Scientist: The target is the Immunity MXAN-0049 protein domain-containing protein from Eubacteriales: MKYYKLIYDYENDDDFIGSLAKETFGVDQYDVTKGELVKGWNDNISFIYNPDEGNVYSDYLSNNYGWFTVSKKFQQEMKEVVQNSVQYLPIKIINSKNNGEELNYKVANVITVIDALDLDNSVYDIFELDDEKIFSVEKYALKKNIVDGYNIFKLKDDTIPIFVSEKFKNIIDNSKMTGFRFLEVRVV

The starting nanobody, numbered sequentially along its chain, is: QVQLQESGGGLVQPGGSLRLSCAASGFKISYFYMYWVRQAPEKGLEWVSTISPDGVNTYYKDSVKGRFTVSRDNAKNTLYLQMNSLKPEDAAQYYCAASNFPTPHYFEYRGQGTQVTVSS

A model of the two together, with the target as the first chain:
């Protein structure tokens, strides 16, 4: 089965809404990227957009926090394939011109974390920050025997990127959901 | 097609100045923290500077503070690095990079680089 890194489709987003964090009640950008269940979420957390810069809602909604923010259609259509791997966190999307609120979007916090990164078969850079060396993976290779049976997950020790199965991708494509881009990764 | 294209490198004497540009196409840099990183021969990638999406916050490696200035023009979709008082140790391939995150563990996009050479 093929596997993919999931990202927002920055290349085909000219009309799509791009939102900016407005009020997060102290939730840090990284708190939703750790692969851990978020506790104490405030349902009044809000993002704002300028309709002059984009006015079409996409099913993966772009934002400056890089949070995987998804439409109600995604939430309904993907229920069986995501199962318990996703915690949905309510947000408000505010139109800056009329203060209208869209309430059907949620952050899809991926909480399934697996030890599937094959660093030896990956392409990565060593990044020098002060006196520390940090690995920055450029091209991912995943362990076939670990990813088998998973449809959406994050990697142990590198929890920012989201990875999905071909089954996940086919549902997005067949439902014609917008804003998704899939970059095939090596499975070894 | 998404692309980051650096320019403005070249040969300069110690104490000289260069201005690097990084033009983005296929995406809006206004969503991203933008980075300058560099790589000298036989060394790993070294962080140089970071600028927040709205341009309000800037961060620098200690060795370049007061000499280098990062800026951005979101309307022109372009990142800049003004490099003054250049030293031989600043010679490197300079790359711009983009990330949604303020820590350089993860880059969504990275450019091809532009060479800065400092010789006496």
């Amino acid at each position: 089965m093929k596997y993919y890194k999931l990202i927002y489709d920055y290349e085909n987003d000219d009309d799509f809404i791009g939102s900016l964090a407005k009020e997060t009640f102290g939730v840090d950008q990284y708190d939703v990227t750790k692969g851990e269940l978020v506790k104490g979420w405030n349902d009044n957390i809000s993002f704002i957009y300028n309709p002059d810069e984009g006015n079409v809602y996409s099913d993966y909604l772009s934002n400056n926090y890089g949070w995987f923010t998804v439409s109600k259609k995604f939430q309904q259509e993907m229920k069986e394939v995501v199962q318990n791997s996703v915690q949905y966190l309510p947000i408000k999307i505010i139109n800056s011109k009329n203060n209208g609120e869209e309430l059907n979007y949620k952050v899809a916090n991926v909480i399934t974390v697996i030890d599937a990164l094959d660093l030896d078969n990956s392409v990565y850079d060593i990044f020098e920050l002060d006196d520390e060396k940090i690995f920055s993976v450029e091209k991912y290779a995943l362990k076939k025997n670990i990813v088998d049976g998973y449809n959406i997950f994050k990697l142990k020790d590198d929890t920012i990127p989201i990875f999905v199965s071909e089954k996940f991708k086919n549902i997005i494509d067949n439902s014609k959901m917008t804003g998704f881009r899939f970059l095939e990764v090596r499975v070894v | 097609q998404v692309q980051l294209q650096e320019s403005g490198g070249g040969l300069v004497q110690p104490g000289g100045s260069l201005r690097l540009s990084c033009a983005a196409s296929g995406f809006k840099i206004s969503y991203f923290y933008m980075y300058w990183v560099r790589q000298a021969p036989e060394k790993g990638l070294e962080w140089v500077s970071t600028i927040s999406p709205d341009g309000v916050n800037t961060y620098y490696k200690d060795s370049v503070k007061g000499r280098f200035t990062v800026s951005r023009d979101n309307a022109k979709n372009t990142l800049y690095l003004q490099m003054n008082s250049l030293k031989p140790e600043d010679a490197a391939q300079y790359y711009c990079a983009a990330s949604n995150f303020p820590t350089p563990h993860y880059f969504e996009y990275r450019g091809q680089g532009t060479q800065v050479t400092v010789s006496s």

All structures and outcomes here are a model's predictions, plausible but unconfirmed by measurement.

What do p.Phe32Pro and p.Tyr106Arg do to the binder?

Colleague: They are expected to hurt greatly. In the parent, Phe32 rests against target Tyr10, and Tyr106 against target Ile160 and Pro161. The mutant has no reliable placement. Proline may distort CDR1, and arginine may suit that nonpolar patch poorly.

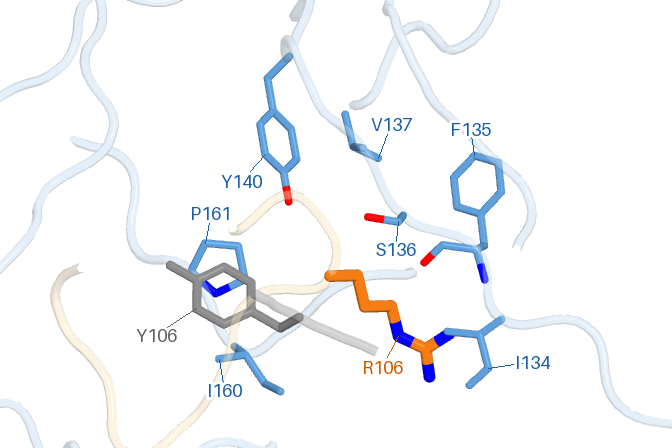
The p.Tyr106Arg site near target Ile160 and Pro161, with the old side chain gray, the new one orange and target residues blue. Throughout, dashed lines are the polar contacts of just the one model drawn; only those that persist from model to model count as bonds in the text.

Scientist: What about p.Phe101Tyr with p.Tyr106Met?

Colleague: This is expected to be a much weaker binder. Both CDR3 rings originally meet target Ile160, with Phe101 also touching target Gln29, Tyr30 and Thr33. Altering both may disrupt their fit, but the mutant's position is too uncertain to tell.

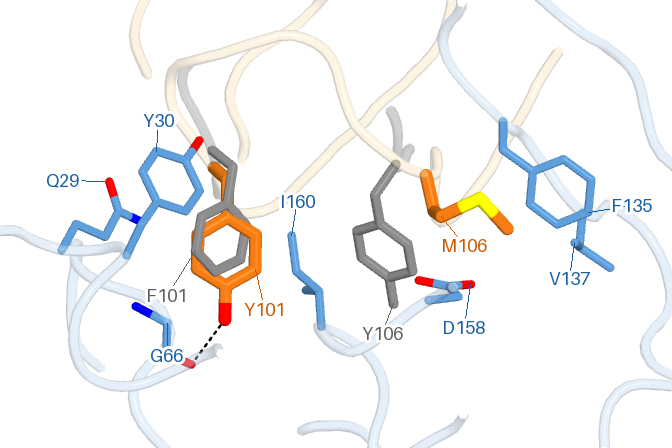
Mutations p.Phe101Tyr and p.Tyr106Met, with target Gln29, Tyr30 and Ile160.

Scientist: And p.Asn100Gln with p.His105Ser, also in CDR3?

Colleague: That pair is computed to be favorable and gives the new parent. Gln100 keeps the hydrogen bonds to target Tyr10 and Gln29 and adds one to the backbone of target Asn63, plausibly through its longer reach. Ser105 only grazes target Ile134, where histidine packed. Other contacts shift too, so neither mutation gets sole credit.

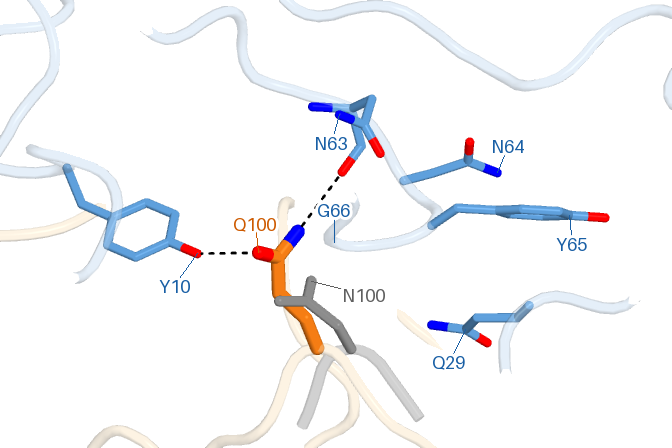
Mutation p.Asn100Gln among target Tyr10, Gln29 and Asn63.

Scientist: How do p.Phe27Tyr and p.Lys28Gly fare in CDR1?

Colleague: They are expected to hurt badly. The parent's Phe27 and Lys28 merely brush target Tyr10 and Asp14, respectively, and the mutant cannot be placed reliably. Contacts explain little, though glycine might loosen the loop.

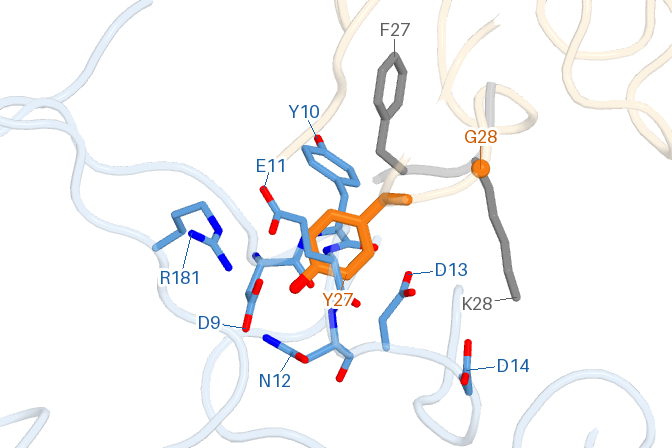
Mutations p.Phe27Tyr and p.Lys28Gly overlaid on the parent's pose, near target Tyr10 and Asp14.

Scientist: What happens with p.Thr103Val and p.Tyr106Leu?

Colleague: A much weaker binder is expected. The parent's Thr103 lies against target Tyr30, and its Tyr106 covers target Ile160 and Pro161. No dependable arrangement emerges for the mutant. These repeated losses suggest that binder position 106 needs its ring, although another mutation accompanies each replacement.

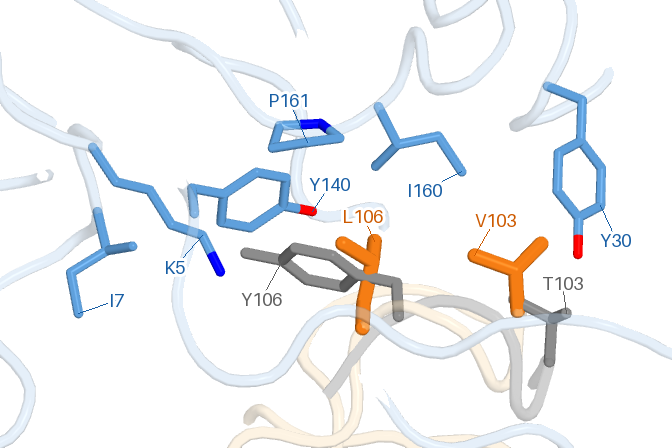
Mutations p.Thr103Val and p.Tyr106Leu, with target Tyr30, Ile160 and Pro161.

Scientist: What about p.Tyr31Phe with p.Pro102Leu?

Colleague: Together they are expected to help, and both carry forward. The parent's Tyr31 has no lasting contact, whereas Phe31 settles against target Gly18, Leu20, Ser62 and Asn63, perhaps because it has no hydroxyl to bury. Leu102 trades proline's packing against target Tyr30 for a hydrogen bond from its own backbone.

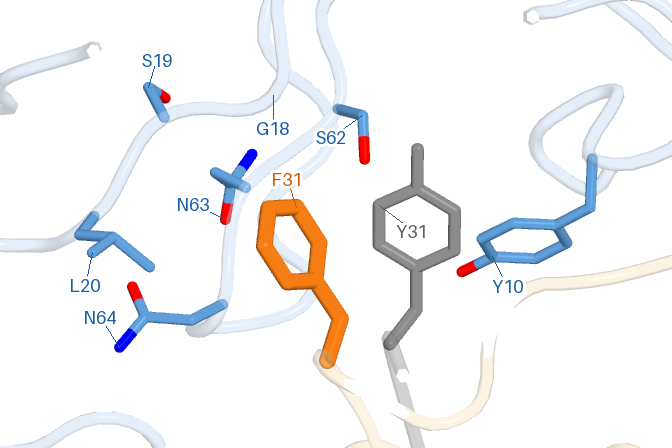
Mutation p.Tyr31Phe beside target Gly18, Leu20, Ser62 and Asn63.

Scientist: And p.Phe101Tyr alone?

Colleague: It is computed to be unfavorable. The ring keeps most of its neighbors but loses target Gly66, while the binder's framework Arg110 loses hydrogen bonds to target Ser136 and packing against target Glu138. The added hydroxyl may shift how the binder sits.

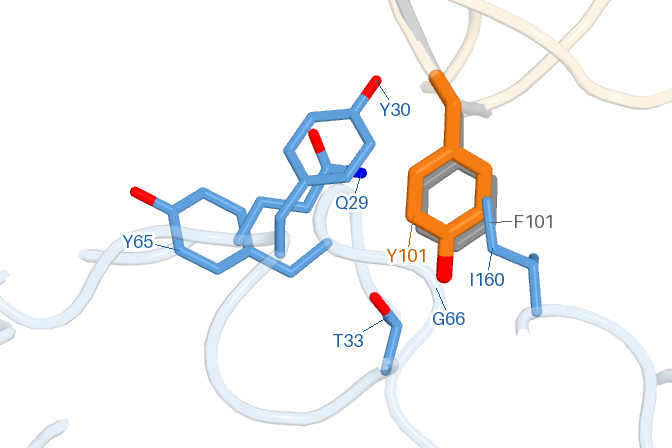
Mutation p.Phe101Tyr among target Tyr30, Thr33, Gly66 and Ile160.

Scientist: What does p.Phe107Leu do?

Colleague: This mutant is expected to be a stronger binder and becomes the parent. Both side chains contact target Phe127 from CDR3, so the contacts don't explain the gain. The smaller, more flexible leucine may fit the ring better.

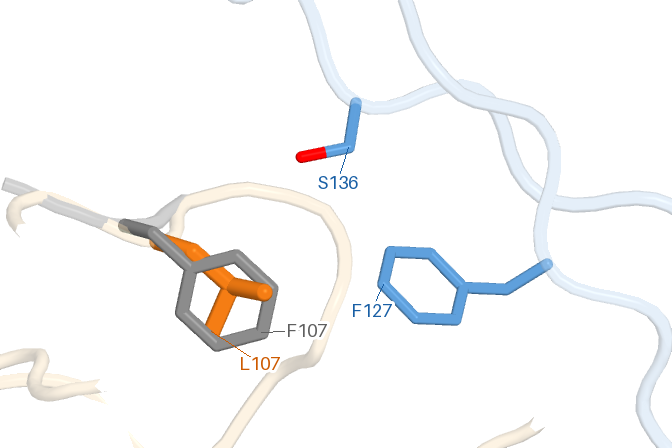
Mutation p.Phe107Leu near target Phe127 and Ser136.

Scientist: How about p.Gln100Ser with p.Pro104Tyr?

Colleague: They are expected to hurt. Ser100 still bonds to target Tyr10 and Gln29 but loses target Asn63 and Gly66, probably for lack of reach. Tyr104 keeps proline's contacts with target Phe127 and Ser136 and adds target Leu129, yet its own effect is unclear.

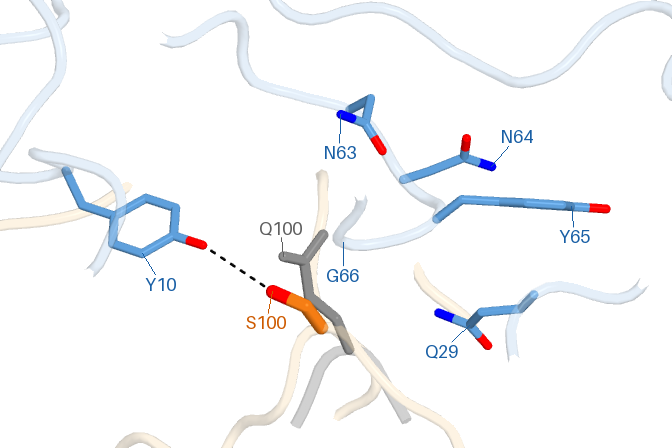
Mutation p.Gln100Ser, with target Tyr10, Gln29, Asn63 and Gly66.

Scientist: And p.Leu102Asp with p.Pro104Leu?

Colleague: The combination is computed to be favorable, so the parent takes both. Asp102 retains the backbone hydrogen bond to target Tyr30, and Leu104 retains the contacts with target Phe127 and Ser136. The binder's framework Leu45 gains a backbone pairing with target Glu128. The loop may settle differently, but its unchanged contacts leave the cause open.

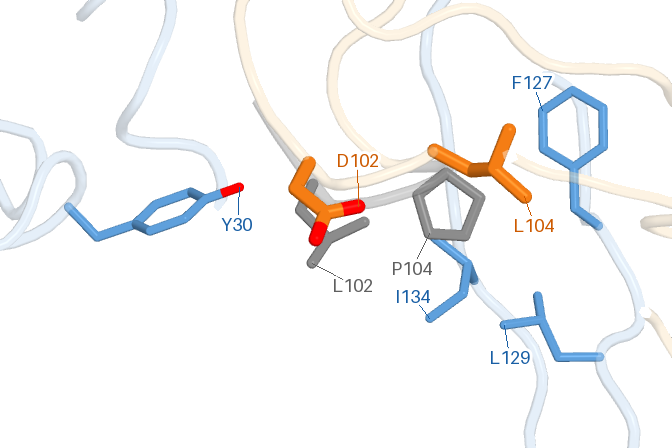
Mutations p.Leu102Asp and p.Pro104Leu near target Tyr30 and Phe127.

Scientist: What comes of p.Gln100Tyr with p.Thr103Phe?

Colleague: That is expected to be a weaker binder. Tyr100 lies along target Asn64, Tyr65 and Gly66 but lacks glutamine's bond to target Asn63. Phe103 presses against target Tyr30 and Ile160, which threonine only skims, and binder Phe101 loses target Gly66. The added rings may crowd the loop.

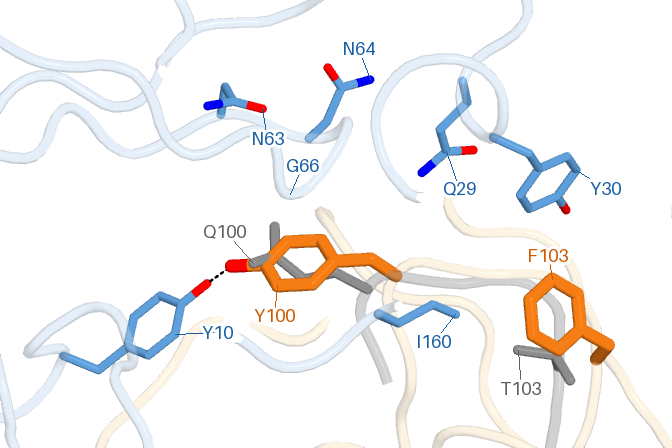
Mutations p.Gln100Tyr and p.Thr103Phe, with target Tyr10, Tyr30, Asn63 and Ile160.

Scientist: What about p.Glu108Asp?

Colleague: It is expected to help, and it is kept. In CDR3, Glu108 hardly reaches target Tyr10, and the shorter Asp108 has no persistent target contact. Binder Thr103 gains packing against target Tyr30, while binder Arg110 loses its salt bridge to target Glu138. Any benefit is probably indirect, through loop shape.

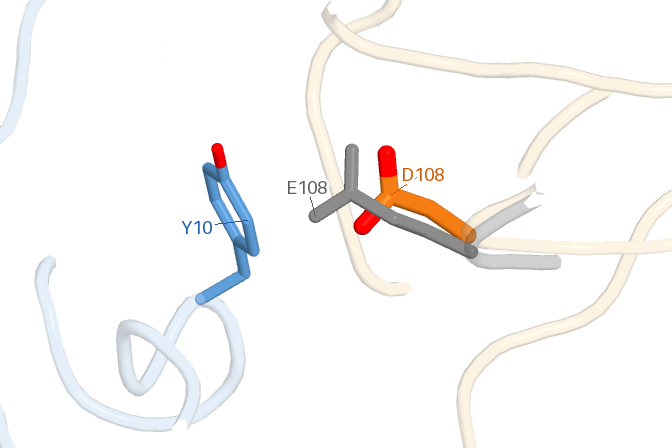
Mutation p.Glu108Asp near target Tyr10.

Scientist: How do p.Phe31Tyr and p.Ser105Tyr compare with that parent?

Colleague: They are computed to be strongly unfavorable. Tyr31 gains a hydrogen bond to the backbone of target Gly18 but loses target Asn63. Tyr105 leans on target Ile134, which serine only brushes, and binder Asp62 loses its bond and packing with target Asp130. Extra bulk at either site might displace the binder.

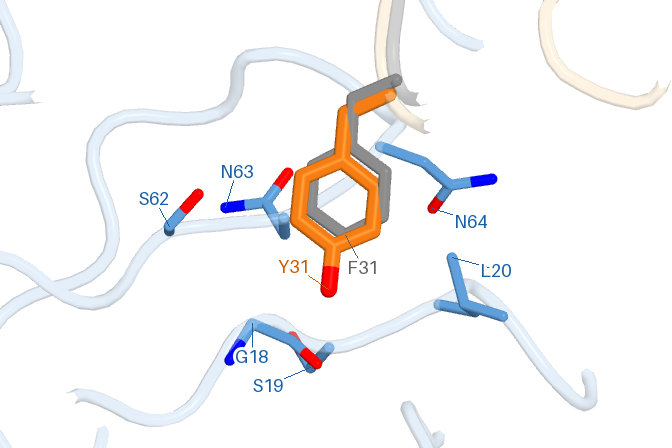
Mutation p.Phe31Tyr beside target Gly18, Leu20, Asn63 and Asn64.

Scientist: And p.Thr103Met?

Colleague: On its own, it is expected to hurt. Methionine keeps threonine's contact with target Tyr30 and reaches target Ile160, but binder Asp62 again loses its hold on target Asp130. A longer side chain here may gain local contact at the expense of the wider fit.

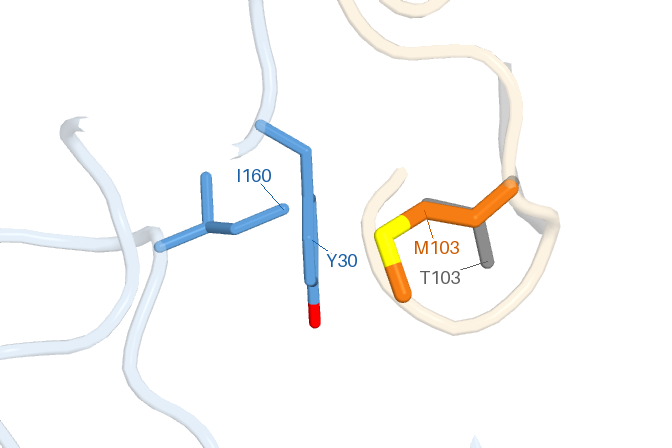
Mutation p.Thr103Met, with target Tyr30 and Ile160.

Scientist: What do p.Asp102Ser and p.Tyr109Leu do?

Colleague: They are computed to be roughly neutral, so the parent stays. Ser102 keeps the backbone bond to target Tyr30 and adds a side-chain one, while Leu109 gives up tyrosine's faint touch on target Tyr10. Both positions may be tolerant, or the effects may cancel.

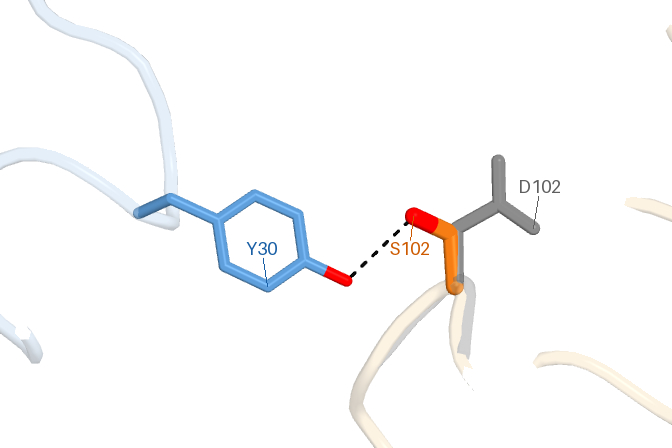
Mutation p.Asp102Ser beside target Tyr30.

Scientist: Which design is best overall?

Colleague: The one carrying p.Tyr31Phe, p.Asn100Gln, p.Pro102Asp, p.Pro104Leu, p.His105Ser, p.Phe107Leu and p.Glu108Asp. It is expected to be a much stronger binder than the start, and its interface is confidently modelled.

Its sequence is: QVQLQESGGGLVQPGGSLRLSCAASGFKISFFYMYWVRQAPEKGLEWVSTISPDGVNTYYKDSVKGRFTVSRDNAKNTLYLQMNSLKPEDAAQYYCAASQFDTLSYLDYRGQGTQVTVSS

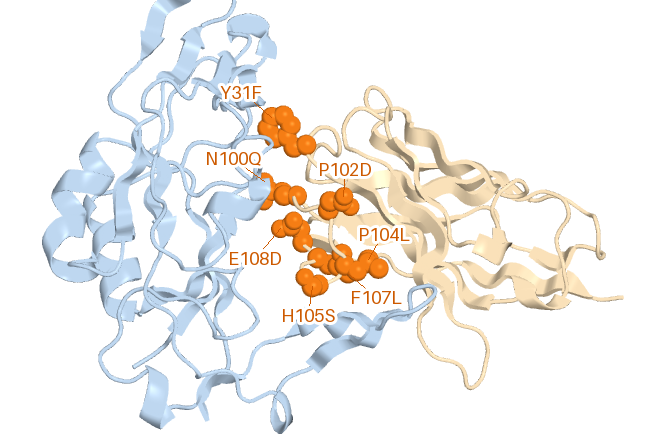
The whole final complex, with the target pale blue, the binder pale orange and side chains that differ from the start as orange spheres.

Scientist: So what does this target want from a binder?

Colleague: The predictions favor a CDR3 with polar Gln100 bonding to target Tyr10 and Gln29, and aromatic Phe101 and Tyr106 around target Ile160. In CDR1, they favor phenylalanines, with 27 and 32 against target Tyr10 and 31 against target Leu20. Binder Val37, Leu45, Leu104 and Leu107 give target Phe127 nonpolar surroundings. The framework also pairs its backbone with target Glu128, and its Lys61 and Arg110 form salt bridges with target Asp130 and Asp125, respectively.

Compact residues are preferred at binder positions 103, 105 and 108, while 102 bonds through its backbone and appears more permissive. The predictions disfavor tyrosine at 101 and methionine at 103. Less certainly, because those mutations come in pairs, they also disfavor replacing Tyr106, swapping Gln100 for serine or tyrosine, and putting glycine at 28 or proline at 32.